Engineer: The target is a DUF59 domain-containing protein from the Bacteroidota/Chlorobiota group.

Target sequence: MITKEAALEAIKDVMHPAINFSLLDLGIVKHVSTDEDIVYVTFAFPFPNIPIADTLIKSISEPLEKMGAEVRADMVLMTEAEKQRFLEMEHQAWKGLEEE

Starting nanobody: QLQLVESGGGLVQPGGSLRLSCEASGFSVRLPNMGWYRQAPGKQRELVAFIYFLGTTDYADSVKGRFTISRDNAKNTVYLQMNSLRPEDTAIYYCAKAKSAMAPPGSEEVLYWGKGTPVTVSS

Analyst: All structures and binding outcomes here are computed predictions, not assay measurements.

Engineer: Numbering each chain sequentially, the first nanobody mutant has F53S in CDR2, with A103Y and E109R in CDR3. Phe53 touches target Pro17, Ala18 and Ile52; Ala103 and Glu109 touch target Phe47. Does this cost binding?

Analyst: Yes, predicted binding falls, so we keep the starting design. No reliable pose emerges; serine may be too small to replace phenylalanine's nonpolar contacts.

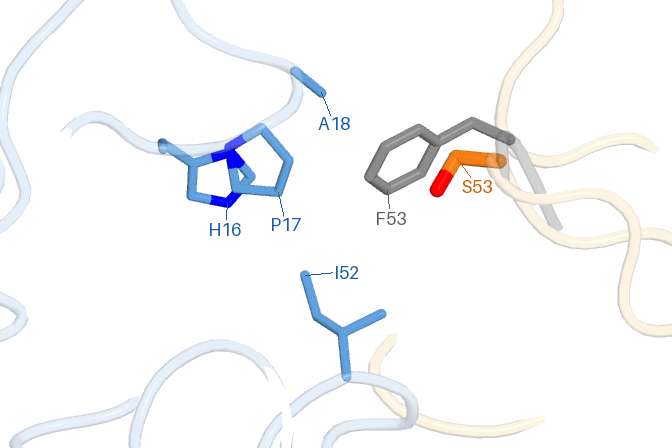
F53S is overlaid on the earlier pose, old side chain gray, new orange, and target Pro17, Ala18 and Ile52 blue. Here and below, any dashes link polar atoms that lie close in one sampled model; some don't hold up in repeat predictions, and the text doesn't count them.

Engineer: What's the verdict on P32S with T56D? CDR1's Pro32 touches target Trp94, while CDR2's Thr56 has no stable contact.

Analyst: Favorable: much stronger predicted binding, making this the best design so far. Neither new residue holds a contact, but the binder shifts, bringing its Leu31, Leu54 and Lys97 against target Ala18, Ile52 and Trp94, respectively. Removing proline may let CDR1 settle differently.

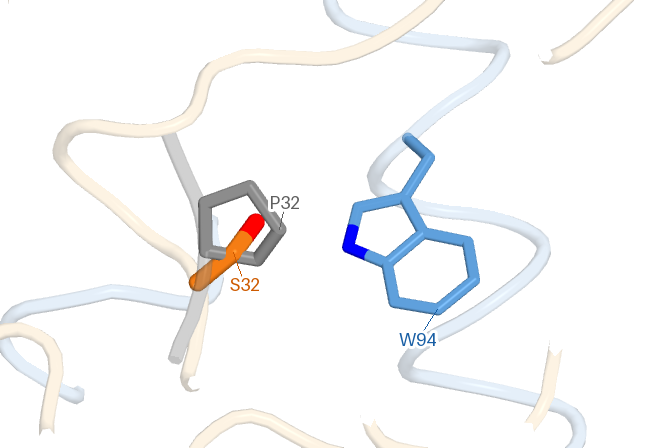
P32S is shown with target Trp94.

Engineer: Building on that, are L31E and A101K likely to strengthen binding? Leu31 meets target Ala18, and Ala101's backbone hydrogen-bonds to target Glu90.

Analyst: No, they're predicted to weaken it greatly. The pose is uncertain, but charge may suit Leu31's nonpolar spot poorly.

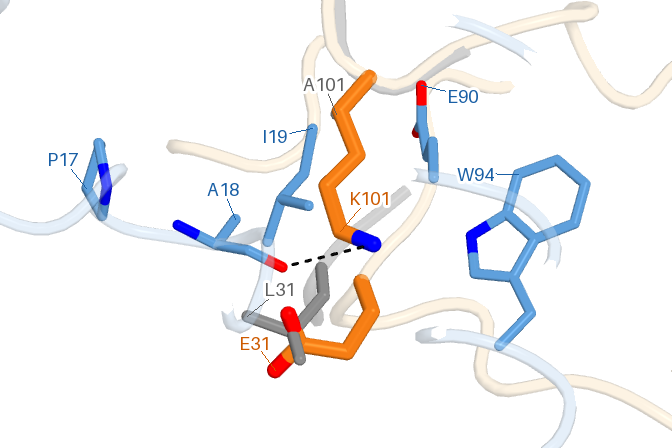
L31E and A101K appear with target Ala18, Glu90 and Trp94.

Engineer: Does replacing those same residues with aromatics, L31F and A101Y, cost anything?

Analyst: Yes, a great deal of predicted binding. Again there is no dependable pose. Both mutants enlarge residue 101, possibly crowding its backbone bond.

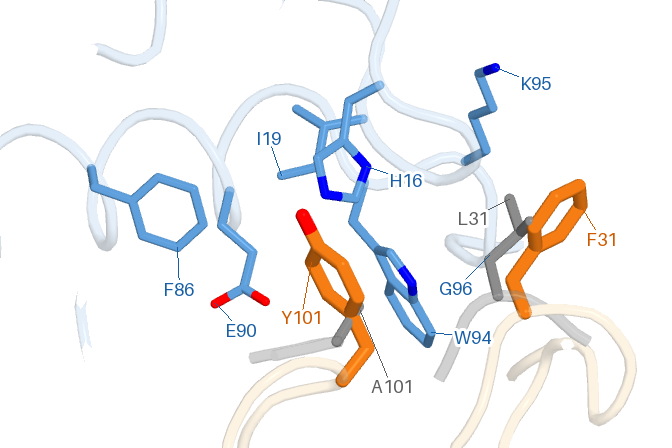
L31F and A101Y appear with target Phe86, Glu90 and Trp94.

Engineer: What about L31F, K97F and S100K? Leu31 touches target Ala18, Lys97 touches target Trp94, and Ser100 meets target Phe47 while hydrogen-bonding to Glu90.

Analyst: Unfavorable: far weaker predicted binding. With no trustworthy pose, losing serine's hydrogen bond is only a candidate explanation.

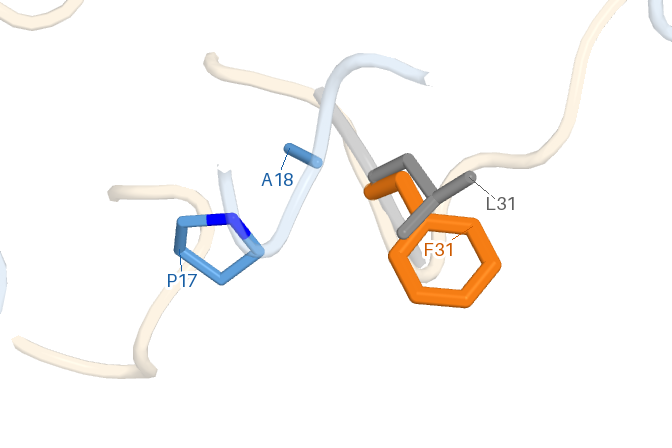
L31F is overlaid on the earlier pose beside target Pro17 and Ala18.

Engineer: Are F27Y, F53M and L111A likely to help? Phe27 currently lacks a stable contact, Phe53 touches target Pro17, Ala18 and Ile52, and CDR3's Leu111 touches target Trp94.

Analyst: Yes, predicted binding improves, and all three carry forward. Tyr27 reaches target Trp94, Ala111 leaves it, and Met53 keeps target Pro17 and Ala18. New CDR1 interactions may explain the gain: Ser28 forms a backbone hydrogen bond with target Gly96, and Arg30 a salt bridge with target Glu99.

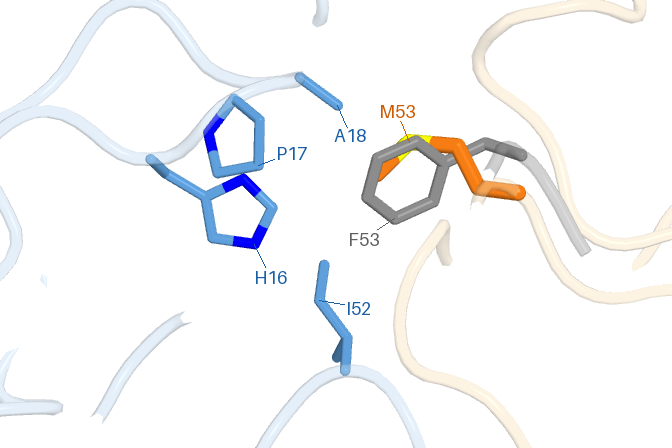
F53M is shown with target Pro17, Ala18 and Ile52.

Engineer: Do L31F, A103Q and A111V cost binding? Leu31 now touches target Ala18, Trp94, Lys95, Gly96 and Glu99. Ala103 meets target Phe47, and Ala111 has no regular partner.

Analyst: Yes, the predicted loss is large. The binder relocates, with Phe31 against target Ala53, Ile57 and Met75, Gln103 making only glancing contacts and Val111 none. Glutamine may fit poorly against target Phe47.

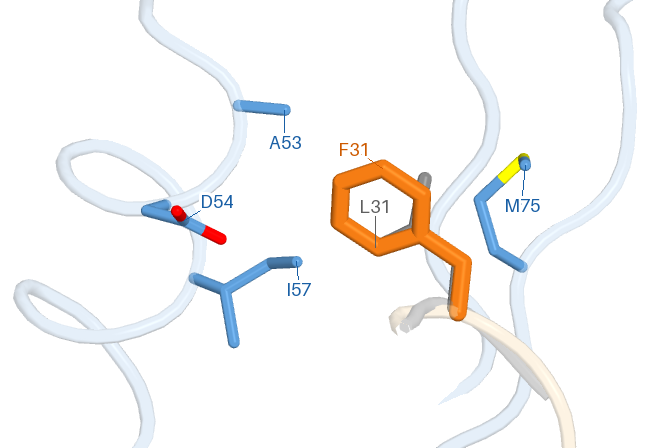
L31F appears with target Ala53, Ile57 and Met75, with the earlier binder superimposed.

Engineer: What's the verdict on Y27F with L31F? Tyr27 touches target Trp94, and Leu31 has the contacts just described.

Analyst: Favorable: stronger predicted binding, giving a new best design so far. Phe27 stays on target Trp94. Phe31 touches target Ala18, Trp94, Lys95 and Gly96, retaining a backbone hydrogen bond to Trp94. Its ring may fill that space better, though neither mutation is isolated. The earlier L31F losses probably reflect accompanying mutations.

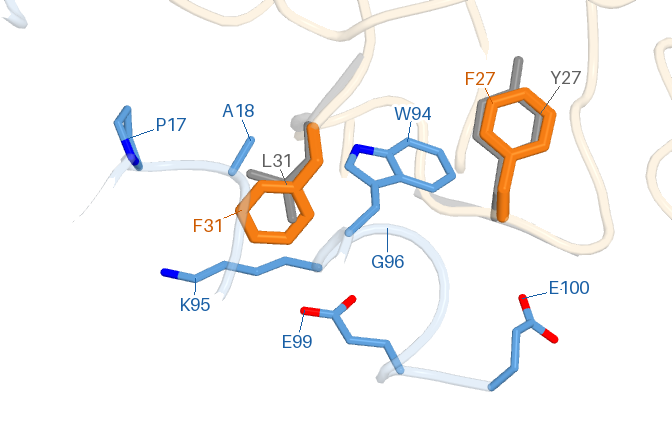
Y27F and L31F appear with target Ala18, Trp94, Lys95 and Gly96.

Engineer: From there, are G26H and A101R likely to strengthen binding? Gly26 grazes target Leu97 and Glu100; Ala101's backbone bonds to target Glu90.

Analyst: No, computed binding is far weaker. In a different pose, His26 has no lasting contact and Arg101 brushes target Asp74. Lysine, tyrosine and arginine at 101 all accompany losses, suggesting limited room.

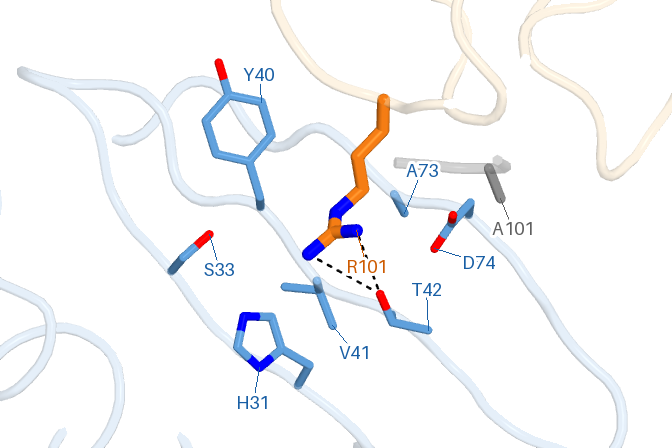
A101R appears with target Tyr40 and Asp74, with the earlier binder superimposed.

Engineer: Do R30Y and A103P cost anything? Arg30 pairs with target Glu99, and Ala103 rests on target Phe47.

Analyst: Yes, predicted binding drops sharply. The binder docks differently, Tyr30 hydrogen-bonding to target Asp54 and Pro103 touching target Tyr40. The lost salt bridge or proline's constraint on CDR3 could be responsible.

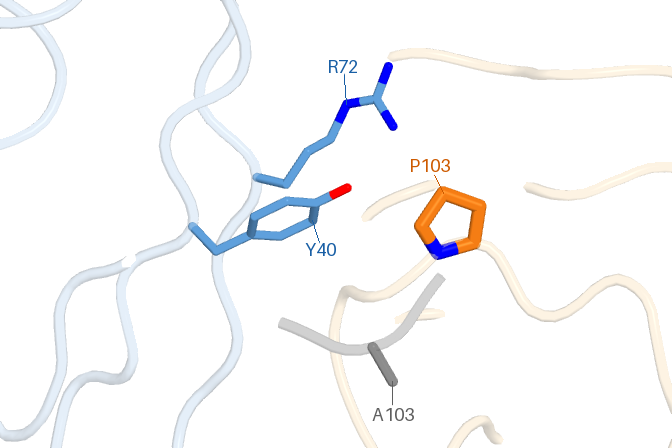
A103P appears with target Tyr40 and Arg72, with the earlier binder superimposed.

Engineer: How do S28I and D56T fare? Ser28 shares a backbone bond with target Gly96, and Asp56 now touches target Pro51.

Analyst: Unfavorably: much weaker predicted binding. In another pose, Ile28 skims target Pro48 and Asn49, and Thr56 skims target Glu70. Branched isoleucine may obstruct the close backbone pairing.

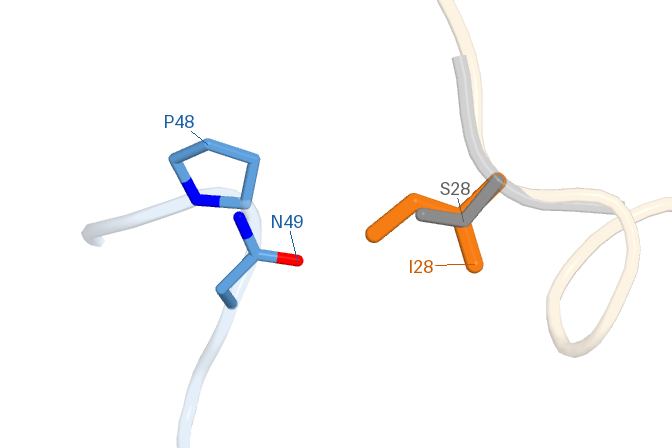
S28I appears with target Pro48 and Asn49, with the earlier binder superimposed.

Engineer: Should M53Y and S100I strengthen binding? Met53 lies against target Pro17 and Ala18; Ser100 hydrogen-bonds to target Glu90.

Analyst: No, they're expected to weaken it greatly. No convincing pose emerges. Isoleucine lacks serine's hydroxyl for bonding to glutamate, though the tyrosine could also contribute.

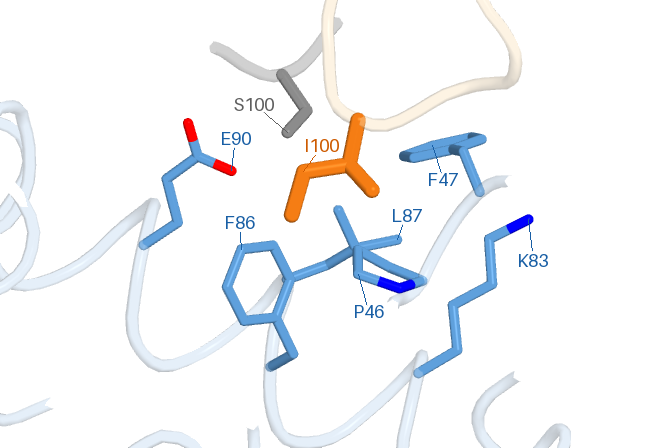
S100I is overlaid on the earlier pose beside target Phe47 and Glu90.

Engineer: Is there a cost to S28R with F31I? Ser28 bonds to target Gly96, while Phe31 spans target Ala18 and Trp94 through Gly96.

Analyst: Yes, a large predicted one. Arg28 loses the backbone bond and only grazes target Trp94; Ile31 keeps just target Ala18. CDR1 apparently loses much of its grip.

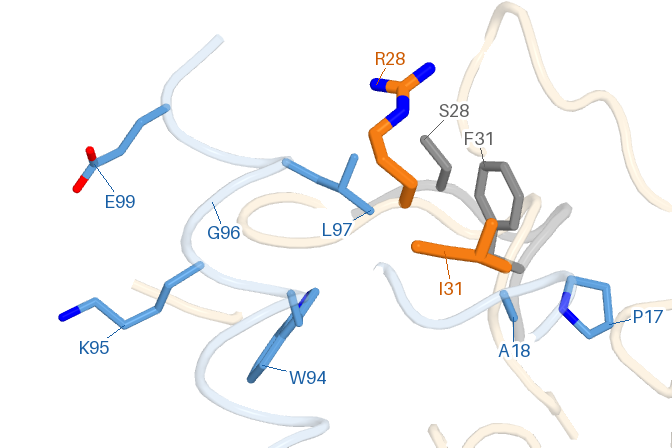
S28R and F31I appear with target Ala18, Trp94 and Gly96.

Engineer: What's the verdict on S32V with A103W? Ser32 brushes target Trp94, and Ala103 touches target Phe47.

Analyst: Unfavorable: far weaker modelled binding. Val32 contacts target Trp94 and Gly96, and Trp103 keeps target Phe47, but the binder shifts. Its Phe27 and Phe31 leave target Trp94, and its Ser28 loses the backbone bond. New hydrogen bonds to target Glu98 and Glu99 apparently cannot compensate.

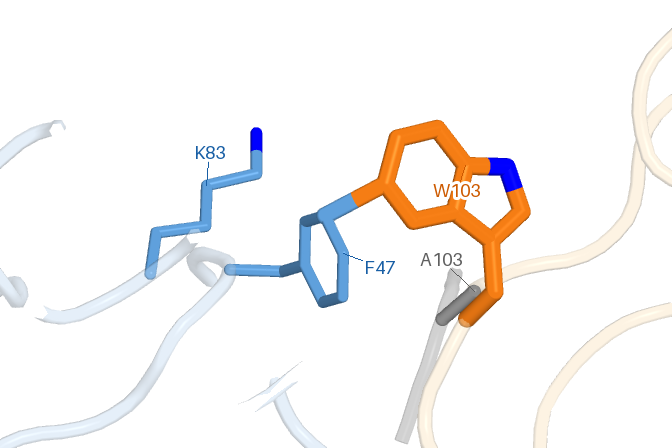
A103W is shown with target Phe47 and Lys83.

Engineer: Are R30H and F31G likely to help? Arg30 pairs with target Glu99; Phe31 contacts target Ala18 and Trp94 through Gly96.

Analyst: No, predicted binding falls steeply. His30 loses the salt bridge, Gly31 scarcely reaches target Ala18, and binder Ser28's backbone bond disappears. These CDR1 contacts probably support one another.

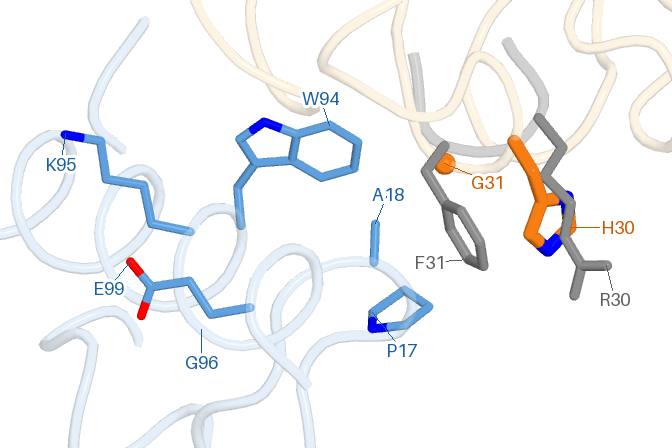
R30H and F31G appear with target Ala18, Trp94 and Glu99.

Engineer: Do S28P and E109D cost binding? Ser28 bonds to target Gly96, and Glu109 lightly touches target Phe47.

Analyst: Yes, the computed loss is large. The pose shifts, and neither new residue holds a contact. Proline lacks an amide hydrogen and restricts the backbone, which may prevent pairing with target Gly96.

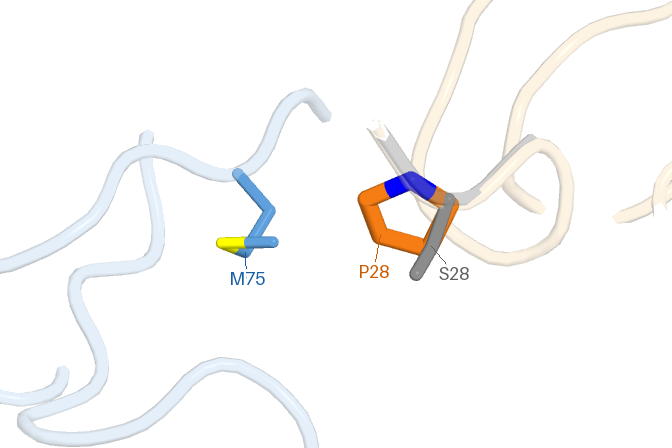
S28P appears with target Met75, with the earlier binder superimposed.

Engineer: How do F31Y and A103M fare? Phe31 sits against target Ala18 and Trp94 through Gly96, and Ala103 against target Phe47.

Analyst: Unfavorably: far weaker predicted binding. The binder relocates, with Tyr31 touching target Ala53, Ile57 and Met75 and hydrogen-bonding to Asp54, while Met103 finds no stable partner. The added hydroxyl or the bulk at 103 may not fit the original site.

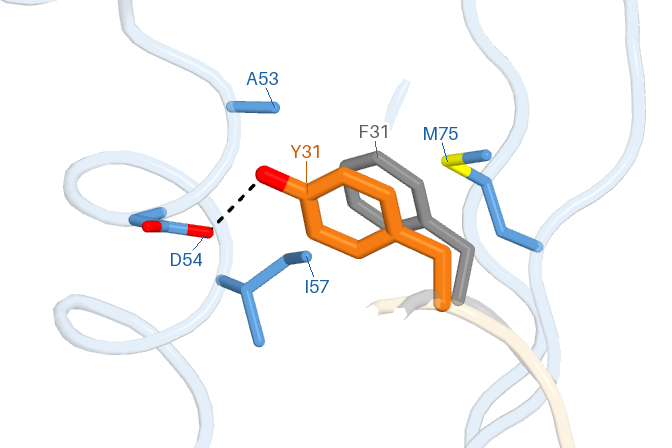
F31Y appears with target Ala53, Asp54, Ile57 and Met75, with the earlier binder superimposed.

Engineer: Which design ranks best overall?

Analyst: The one carrying L31F, P32S, F53M, T56D and L111A, predicted to bind far better than the start.

Final sequence: QLQLVESGGGLVQPGGSLRLSCEASGFSVRFSNMGWYRQAPGKQRELVAFIYMLGDTDYADSVKGRFTISRDNAKNTVYLQMNSLRPEDTAIYYCAKAKSAMAPPGSEEVAYWGKGTPVTVSS

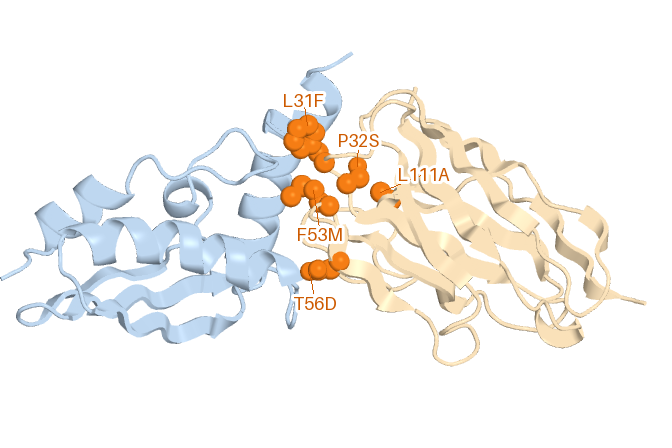
The final complex shows the target pale blue, the binder pale orange and side chains differing from the start as orange spheres.

Engineer: What does this target want from a binder?

Analyst: The predictions favor a CDR1 fitted along target Trp94 through Glu99: an aromatic at 27, a small serine at 28 pairing backbones with target Gly96, arginine at 30 for the salt bridge, and phenylalanine at 31 spanning target Ala18 and Trp94. In CDR2, they favor Tyr52, Met53 and Leu54 covering nonpolar target Pro17, Ala18, Pro51 and Ile52.

In CDR3, they favor small residues, with Ser100 and Ala101 bonding to target Glu90 and Ala103 against target Phe47. These flank binder Met102, never varied, which fills a largely hydrophobic pocket including target Ile28, Ile50 and Phe86.

They disfavor bulk at binder positions 100, 101 and 103, proline or large residues at 28, and giving up Arg30. Because the mutations came in groups, each preference remains an inference.